# Fitting an antibody to an acyl carrier protein

A conserved serine, which in acyl carrier proteins bears the phosphopantetheine arm, marked the site examined here. The target was the acyl carrier protein of *Coprococcus catus*, and the binder was an antibody Fv. All structures and binding outcomes were predicted by computation, and none was measured.

Target sequence: MTRDQVKDIVFRTFTDVIADDEIEITEDSGIMDDLDMDSIEMQEVFSDLEEEFEVEILDSMLKRMITIGDVIDVMTELQGKAD

Starting design: VH: DVQLQESGPSLVKPSQTLSLTCSVTGDSLIFFVVSWIRKFPGNRLEYMGYVDEGGKTYYNPSLKSRISITRDTSKNQYYLDLNSVTTEDTATYYCANIILGYWGQGTLVTVSA VL: DIVLTQSPATLSVTPGNSVSLSCRASQSVSKKLHWYQQKSHESPRLLIKYASKLESGIPSRFSGSGSGTDFTLSINSVETEDFGMYFCQQSRQHPFTFGGGTKLEIK

The predicted pose of the binder on its target:
């Protein structure tokens, strides 16, 4: 998958879980700082990403995921290795 | 597969502390959140709170002065403490990963003199 | 707290017929409404999340719809294993709350 294809899926996943049209989501959005997601919403997002991309996300990868852009980068990297 | 199992006493006296353990086994899920939910006689369900893998907690305000949810990362165990119980705390207590649909079997705790 | 009102309290149905269960929220929960089944002496089983997203392993005869304050769980061609309690649960606002349940029983 291309980074743009990964981006579309990641944005959709966060948009679906946040379920609030008034919240702007960009690649620069901080998951904790800007999106104000609780722990249960975060768990849902990561579970949905693992299912959608058919990969396993590790704790070390979580540490790299500060912004939405970081999530896109990590998921793109995981897709390349699964190939 | 993830399995959750509650354990603890089935009978507690009024004014004591109800203490339950949730043991989690199976493959680790990323960012695991343990919630506690109880079901009263008459089928009313109440969300009590959660603890996440990093130790961050949330408590239902109706319980906030009486409830504590903690974890032991080395044992993959999660704990519920409910202080100063009354007969109105008689319920079946569940630990769960609520969004992913993993629930323990539930344990009935009766509060009686 | 957001109150979830389920109706009817009891629904009697002959196997093979279709039913709809209602859940109404006291204020908007957007699509953050989930459905559970609970049979006697069992733990709750997640059926539908986010109003309409069918959980893996749940038969396709179950479906959910709605947004905001009015939600419906539909069961197409009820089977004998479907009898039991059904609860809705909102995750829009803490504390999370559950509906009072609908008992689905054999007619």
């Amino acid at each position: 998958m291309t980074r743009d294809q990964v981006k579309d899926i990641v944005f959709r996943t966060f948009t679906d879980v946040i379920a609030d049209d008034e919240i702007e989501i960009t690649e620069d959005s901080g998951i904790m700082d800007d999106l104000d997601m609780d722990s249960i919403e975060m768990q849902e997002v990561f579970s949905d990403l693992e299912e959608e991309f058919e990969v396993e996300i590790l704790d070390s990868m979580l540490k790299r995921m500060i912004t939405i852009g970081d999530v896109i980068d990590v998921m793109t990297e995981l897709q390349g290795k699964a190939d | 597969d993830v399995q959750l199992q509650e354990s603890g006493p089935s009978l507690v006296k009024p004014s004591q502390t109800l203490s339950l353990t949730c043991s989690v086994t199976g493959d680790s899920l990323i960012f695991f959140v343990v919630s506690w939910i109880r079901k009263f006689p008459g089928n009313r369900l109440e969300y009590m709170g959660y603890v996440d893998e990093g130790g961050k907690t949330y408590y239902n305000p109706s319980l906030k002065s009486r409830i504590s949810i903690t974890r032991d990362t080395s044992k993959n165990q999660y704990y519920l403490d409910l202080n100063s119980v009354t007969t109105e705390d008689t319920a079946t207590y569940y630990c769960a990963n609520i969004i992913l649909g993993y629930w323990g079997q539930g344990t009935l705790v009766t509060v009686s003199a | 707290d957001i109150v979830l009102t389920q109706s009817p309290a009891t629904l009697s149905v002959t196997p093979g017929n279709s039913v709809s269960l209602s859940c109404r929220a006291s204020q908007s929960v957007s699509k953050k409404l989930h459905w559970y089944q609970q049979k006697s002496h069992e733990s709750p089983r997640l059926l539908i999340k986010y109003a309409s997203k069918l959980e893996s392993g749940i038969p396709s005869r179950f479906s959910g719809s709605g947004s905001g304050t009015d939600f419906t769980l539909s069961i197409n061609s009820v089977e004998t294993e479907d009898f039991g309690m059904y609860f809705c649960q909102q995750s829009r606002q803490h504390p999370f709350t559950f509906g009072g349940g609908t008992k689905l029983e054999i007619k």

Binder residues are labelled HC (heavy chain) or LC (light chain), and numbering is sequential along each chain.

## Step 1: HC D52L

HC Asp52, in CDR-H2, lay against target Ser39 and hydrogen-bonded to it. Incorporating leucine was predicted to reduce affinity, and the starting design remained the current lead. The variant could not be placed on the target with confidence. Leucine's side chain cannot accept a hydrogen bond, so the serine probably lost its partner.

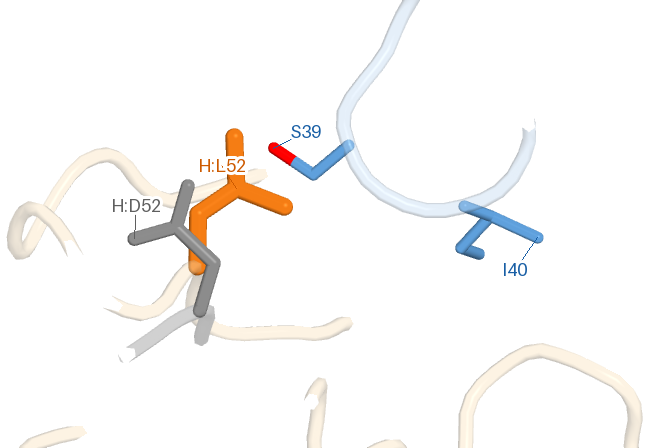
HC D52L is laid onto the earlier pose, with the old side chain gray, the new one orange, and target Ser39 and Ile40 blue. Each close-up shows one of several predicted models, with close polar atoms joined by dashes; the discussion ignores those that don't recur across predictions.

## Step 2: LC Y50W

LC Tyr50, in CDR-L2, rested on target Val17 and Glu44. Carrying tryptophan there, the binder roughly matched the current lead in predicted binding, and the change was not kept. The larger ring touched the same residues, suggesting that either aromatic face could serve.

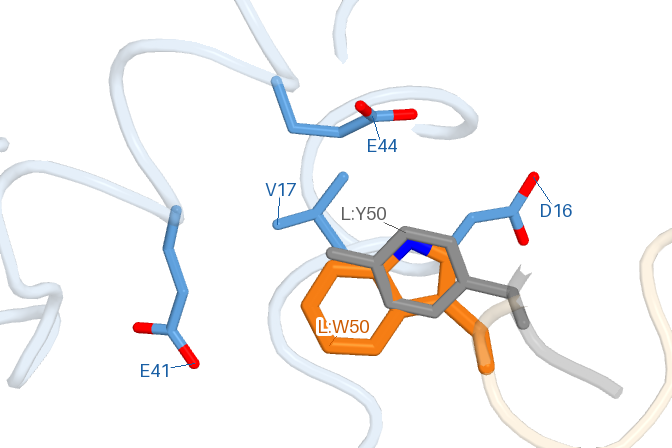
LC Y50W is shown with target Asp16, Val17, Glu41 and Glu44.

## Step 3: LC F96E

LC Phe96, in CDR-L3, packed against target Ile40. The predicted effect of glutamate was a decrease in binding, and the change was dropped. No reliable pose emerged. A carboxylate is costly to remove from water, and an isoleucine neighbour would probably offer little in return.

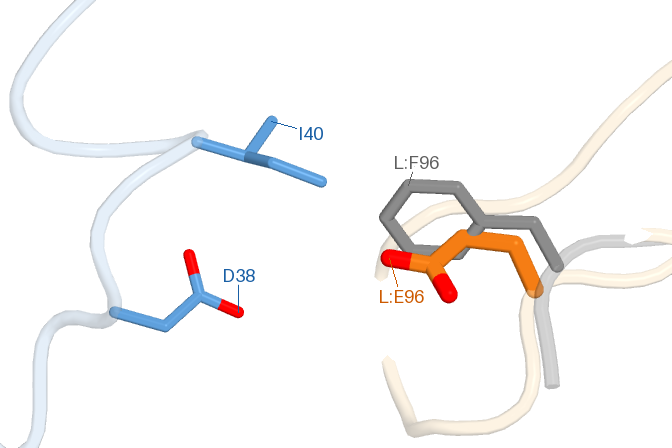
LC F96E is shown with target Asp38 and Ile40.

## Step 4: HC V33S

HC Val33, in CDR-H1, touched target Ser39 and Ile40, while its backbone hydrogen-bonded to target Gln43. Introducing serine lowered predicted affinity, so valine stayed. The variant's position on the target was uncertain, but a small polar side chain would plausibly cover the isoleucine less well.

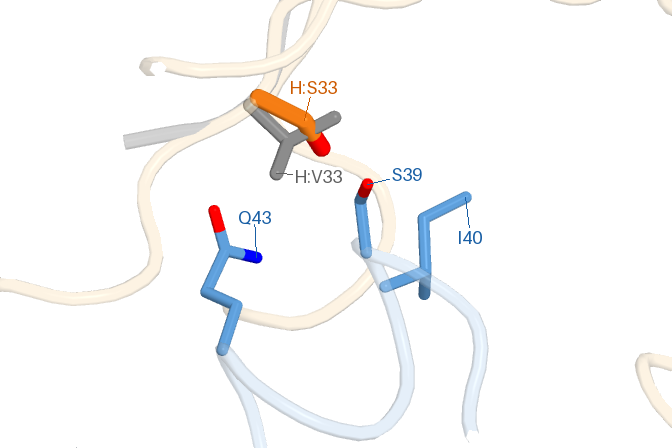
HC V33S is laid onto the earlier pose beside target Ser39, Ile40 and Gln43.

## Step 5: HC I99V

HC Ile99, in CDR-H3, lay against target Ile40 and Glu44. With valine in its place, the binder improved in predicted binding and became the current lead. HC Val99 touched target Gln43 and Glu44, while HC Phe31 lost contact with target Ser39. Removing one carbon may have let the loop settle more comfortably against the target helix.

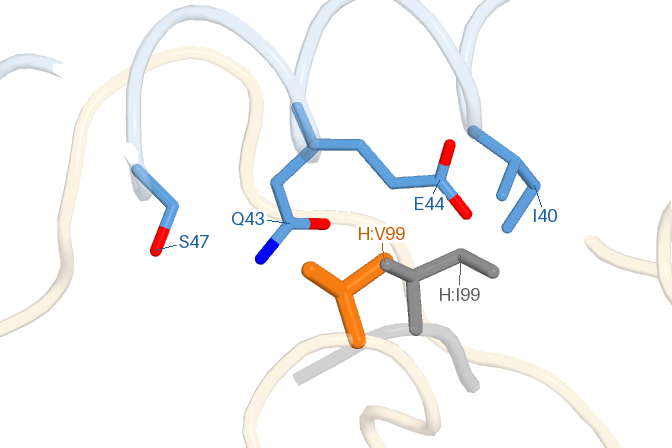
HC I99V is shown with target Ile40, Gln43, Glu44 and Ser47.

## Step 6: LC E55R

LC Glu55, in CDR-L2, had no lasting contact with the target. The computed effect of arginine on binding was negligible, and the current lead stood. Arginine found no steady partner either, so the charge reversal was probably too remote to matter, even against an acidic protein.

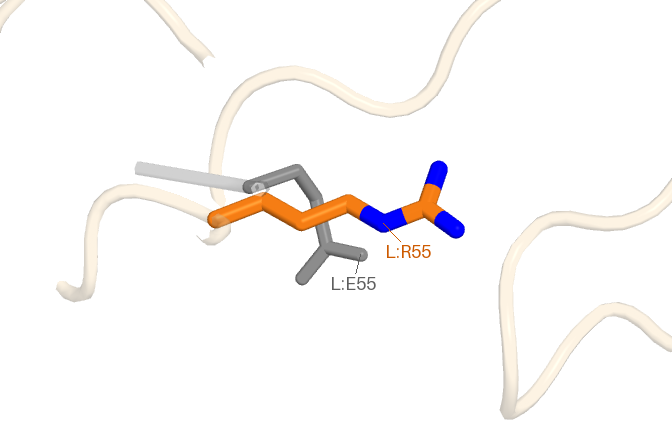
LC E55R is shown with no target residue near enough to draw.

## Step 7: HC I30Q

HC Ile30, in CDR-H1, sat on a hydrophobic patch formed by target Phe46, Ile57 and Leu62. Substituting glutamine left predicted affinity about the same, and isoleucine was retained. Glutamine instead touched target Leu58 and Asp59, hydrogen-bonding to the latter's backbone, and HC Phe31 regained target Ser39. These contacts may have offset the lost hydrophobic packing.

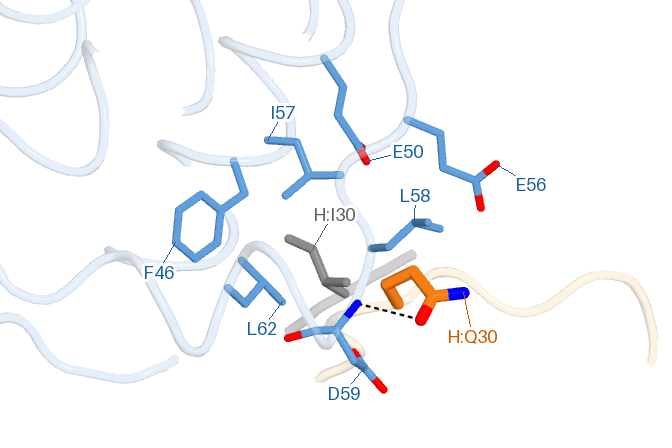
HC I30Q is shown with target residues including Phe46, Ile57, Leu58, Asp59 and Leu62.

## Step 8: HC V33F

In the current lead, HC Val33 still met target Ser39 and Ile40 and kept its backbone bond to target Gln43. Carrying phenylalanine there, the binder was greatly impaired in predicted binding, and the change was discarded. No dependable pose was found. Together with the serine result, this suggested a snug nonpolar space, too small for a ring.

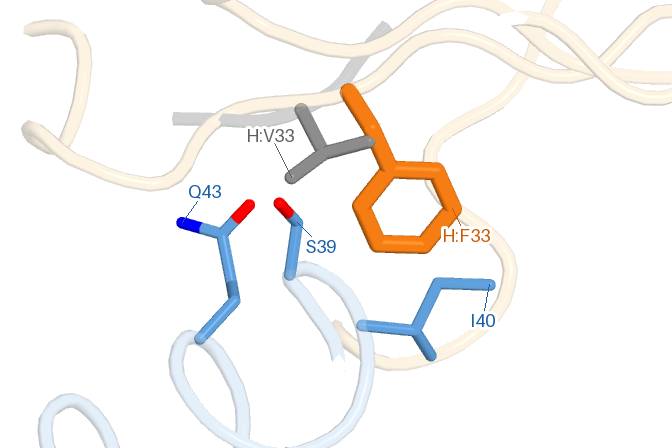
HC V33F is shown with target Ser39, Ile40 and Gln43.

## Step 9: HC D52P

HC Asp52, the hydrogen-bond partner of target Ser39, was changed to proline. The predicted result was a large decrease in binding, so aspartate stayed. Proline touched the serine without bonding to it, and HC Ile30 lost target Phe46 and Ile57. As with leucine, the missing hydrogen bond was a likely cause, and proline's rigid backbone may have added strain.

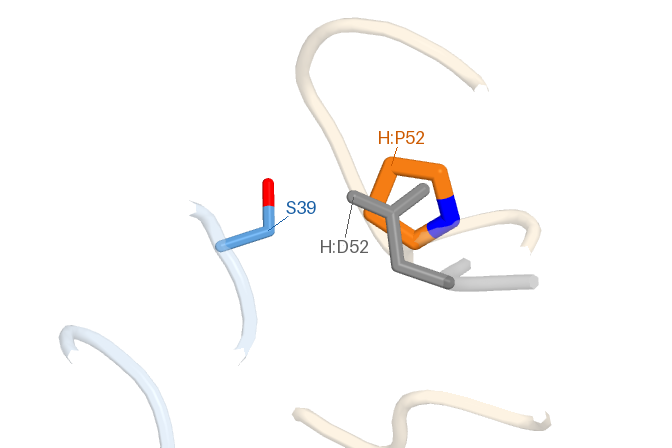
HC D52P is shown with target Ser39.

## Step 10: HC V33A

HC Val33, lying against target Ser39 and Ile40, was shortened to alanine. Incorporating this change sharply reduced predicted affinity, and it was not kept. Alanine only grazed target Ile40. HC Val99 gained contact with that residue, but HC Ile30 lost target Ile57 and HC Tyr50 lost target Ser39. Smaller, polar and larger replacements had all fared worse, implying that valine supplied a closely fitting nonpolar volume.

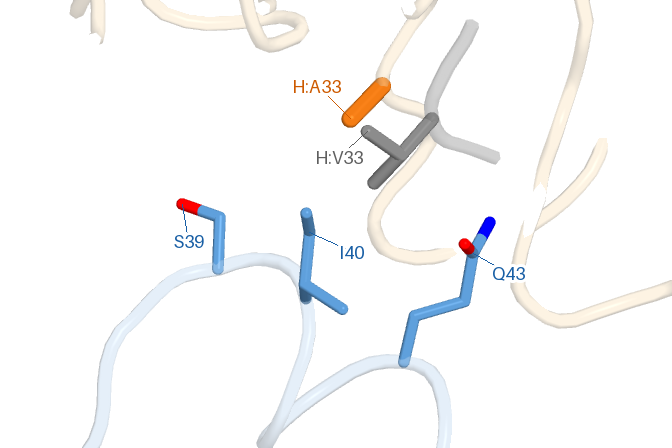
HC V33A is shown with target Ser39, Ile40 and Gln43.

## Step 11: LC S30T

LC Ser30, in CDR-L1, only brushed target Ala19. Bearing threonine, the binder was essentially unchanged in predicted binding, and the current lead stood. Threonine hydrogen-bonded to the backbone of target Ala19, while HC Phe31 gained target Ser39 and HC Val99 gained target Ile40. However, HC Ile30 lost target Leu62, and LC Lys32 lost its salt bridge to target Glu44. Gains and losses apparently cancelled.

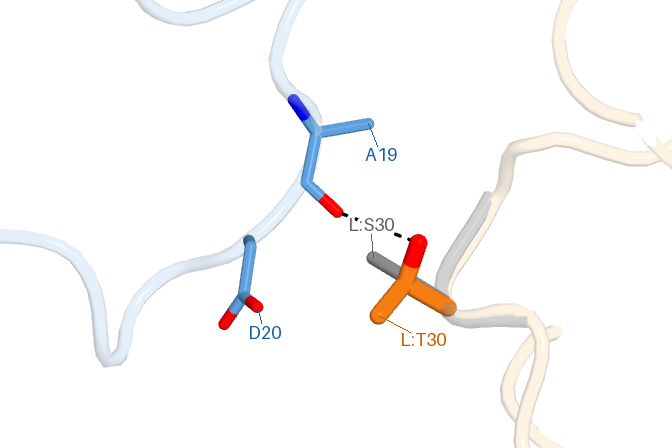
LC S30T is shown beside target Ala19 and Asp20, with the old binder laid onto the new pose.

## Step 12: HC Y50R

HC Tyr50, in CDR-H2, covered target Ser39 and Ile40. The computed effect of arginine was a steep fall in binding, and tyrosine was retained. The complex could not be modelled confidently. A flexible, charged side chain was probably a poor substitute for a flat ring beside the isoleucine.

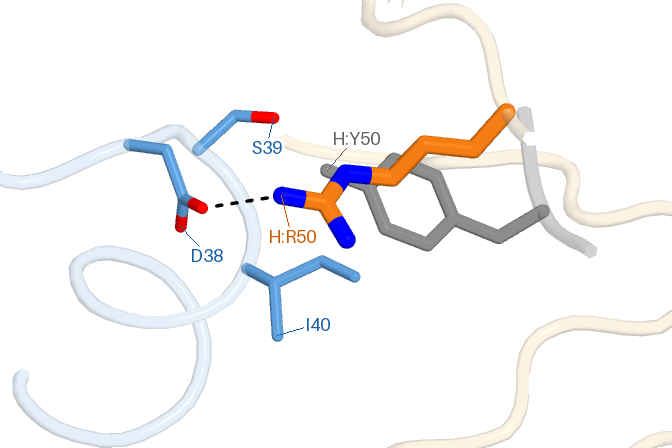
HC Y50R is shown with target Asp38, Ser39 and Ile40.

## Step 13: LC S91K

LC Ser91, in CDR-L3, scarcely reached target Glu44. Incorporating lysine boosted predicted affinity, and this variant, which retained HC I99V, became the current lead. LC Lys91 formed a salt bridge with target Glu44, while LC Lys32 gave up its own bridge to that residue. The new lysine was presumably better placed to pair with the carboxylate.

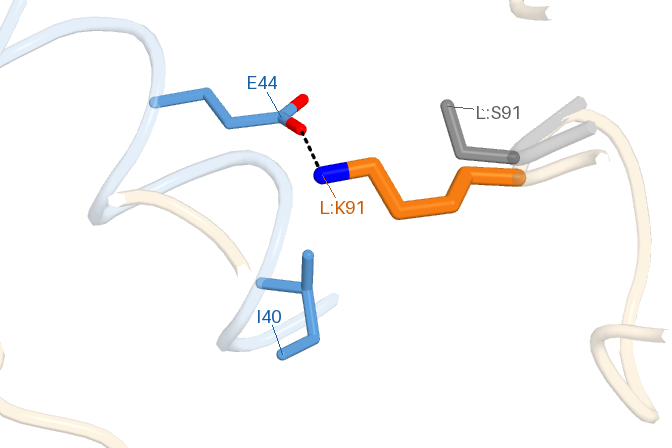
LC S91K is shown with target Ile40 and Glu44.

## Step 14: HC F32K

HC Phe32, in CDR-H1, made only glancing contact with target Gln43. Carrying lysine there, the binder was predicted to bind less well than the current lead, and the change was dropped. Lysine formed a salt bridge with target Asp59, but HC Phe31 lost target Met42. The original ring may have supported the loop's shape, a role the new bridge could not replace.

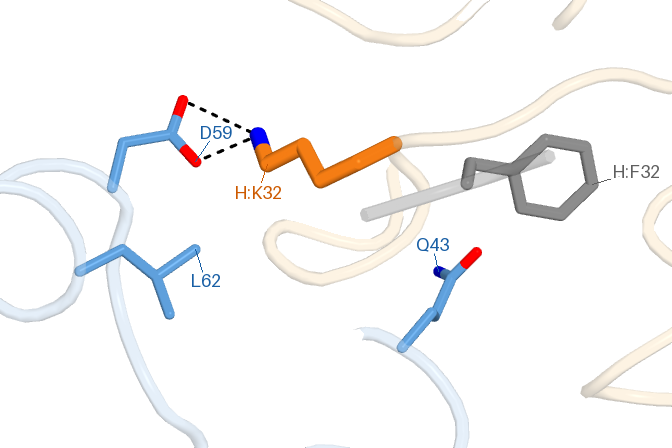
HC F32K is shown with target Gln43, Asp59 and Leu62.

## Step 15: LC K31N

LC Lys31, in CDR-L1, had no consistent target partner. The predicted difference in binding with asparagine was negligible, so lysine stayed. Asparagine likewise made no steady contact. Elsewhere, LC Lys32 exchanged its contacts with target Ala19 and Glu41 for a hydrogen bond to the backbone of target Asp16, and LC Lys49 lost its bridge to target Asp48. New packing by HC Tyr50 on target Asp38 and LC Arg92 on target Ala19 may have compensated.

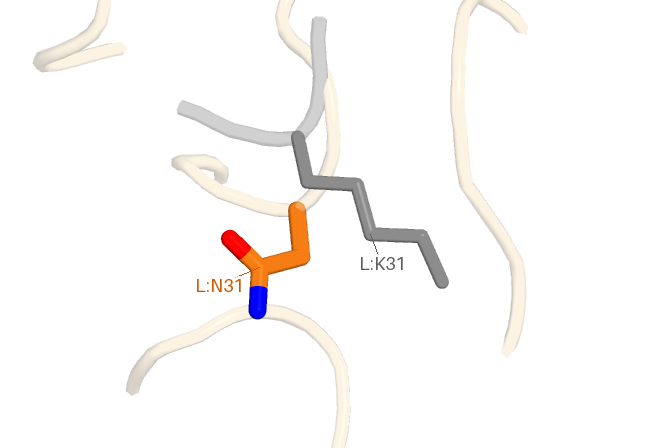
LC K31N is shown with no target residue near enough to draw.

## The design with HC I99V and LC S91K

The best design combined HC I99V and LC S91K. It was predicted to bind far better than the starting design, although confidence in its modelled interface was only moderate.

Final design: VH: DVQLQESGPSLVKPSQTLSLTCSVTGDSLIFFVVSWIRKFPGNRLEYMGYVDEGGKTYYNPSLKSRISITRDTSKNQYYLDLNSVTTEDTATYYCANIVLGYWGQGTLVTVSA VL: DIVLTQSPATLSVTPGNSVSLSCRASQSVSKKLHWYQQKSHESPRLLIKYASKLESGIPSRFSGSGSGTDFTLSINSVETEDFGMYFCQQKRQHPFTFGGGTKLEIK

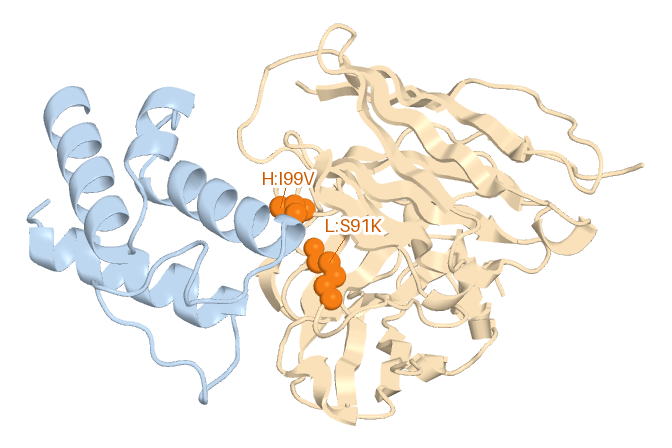
The final complex is shown with the target pale blue, the binder pale orange, and the side chains of HC Val99 and LC Lys91 as orange spheres.

## What the target asked of a binder

The predictions favored a close fit around target Ser39 and Ile40: a compact, branched hydrophobe at HC 33, aromatic rings at HC 50 and LC 96, and a hydrogen-bonding aspartate at HC 52. Nearby, the HC Val33 backbone and HC Asn97 bonded to target Gln43, and valine was preferred to isoleucine at HC 99.

Around this core, they favored positive charge within reach of a carboxylate, most clearly LC Lys91 beside target Glu44. In the final model, LC Lys32, Lys49 and Lys53 also paired with target Glu41, Asp48 and Glu51, respectively. HC 30 and LC 30, 31, 50 and 55 tolerated the replacements tried without benefit.

The predictions disfavored replacing the core rings with charged side chains, resizing HC Val33, removing the hydrogen bond at HC 52, and trading the ring of HC Phe32 for a salt bridge.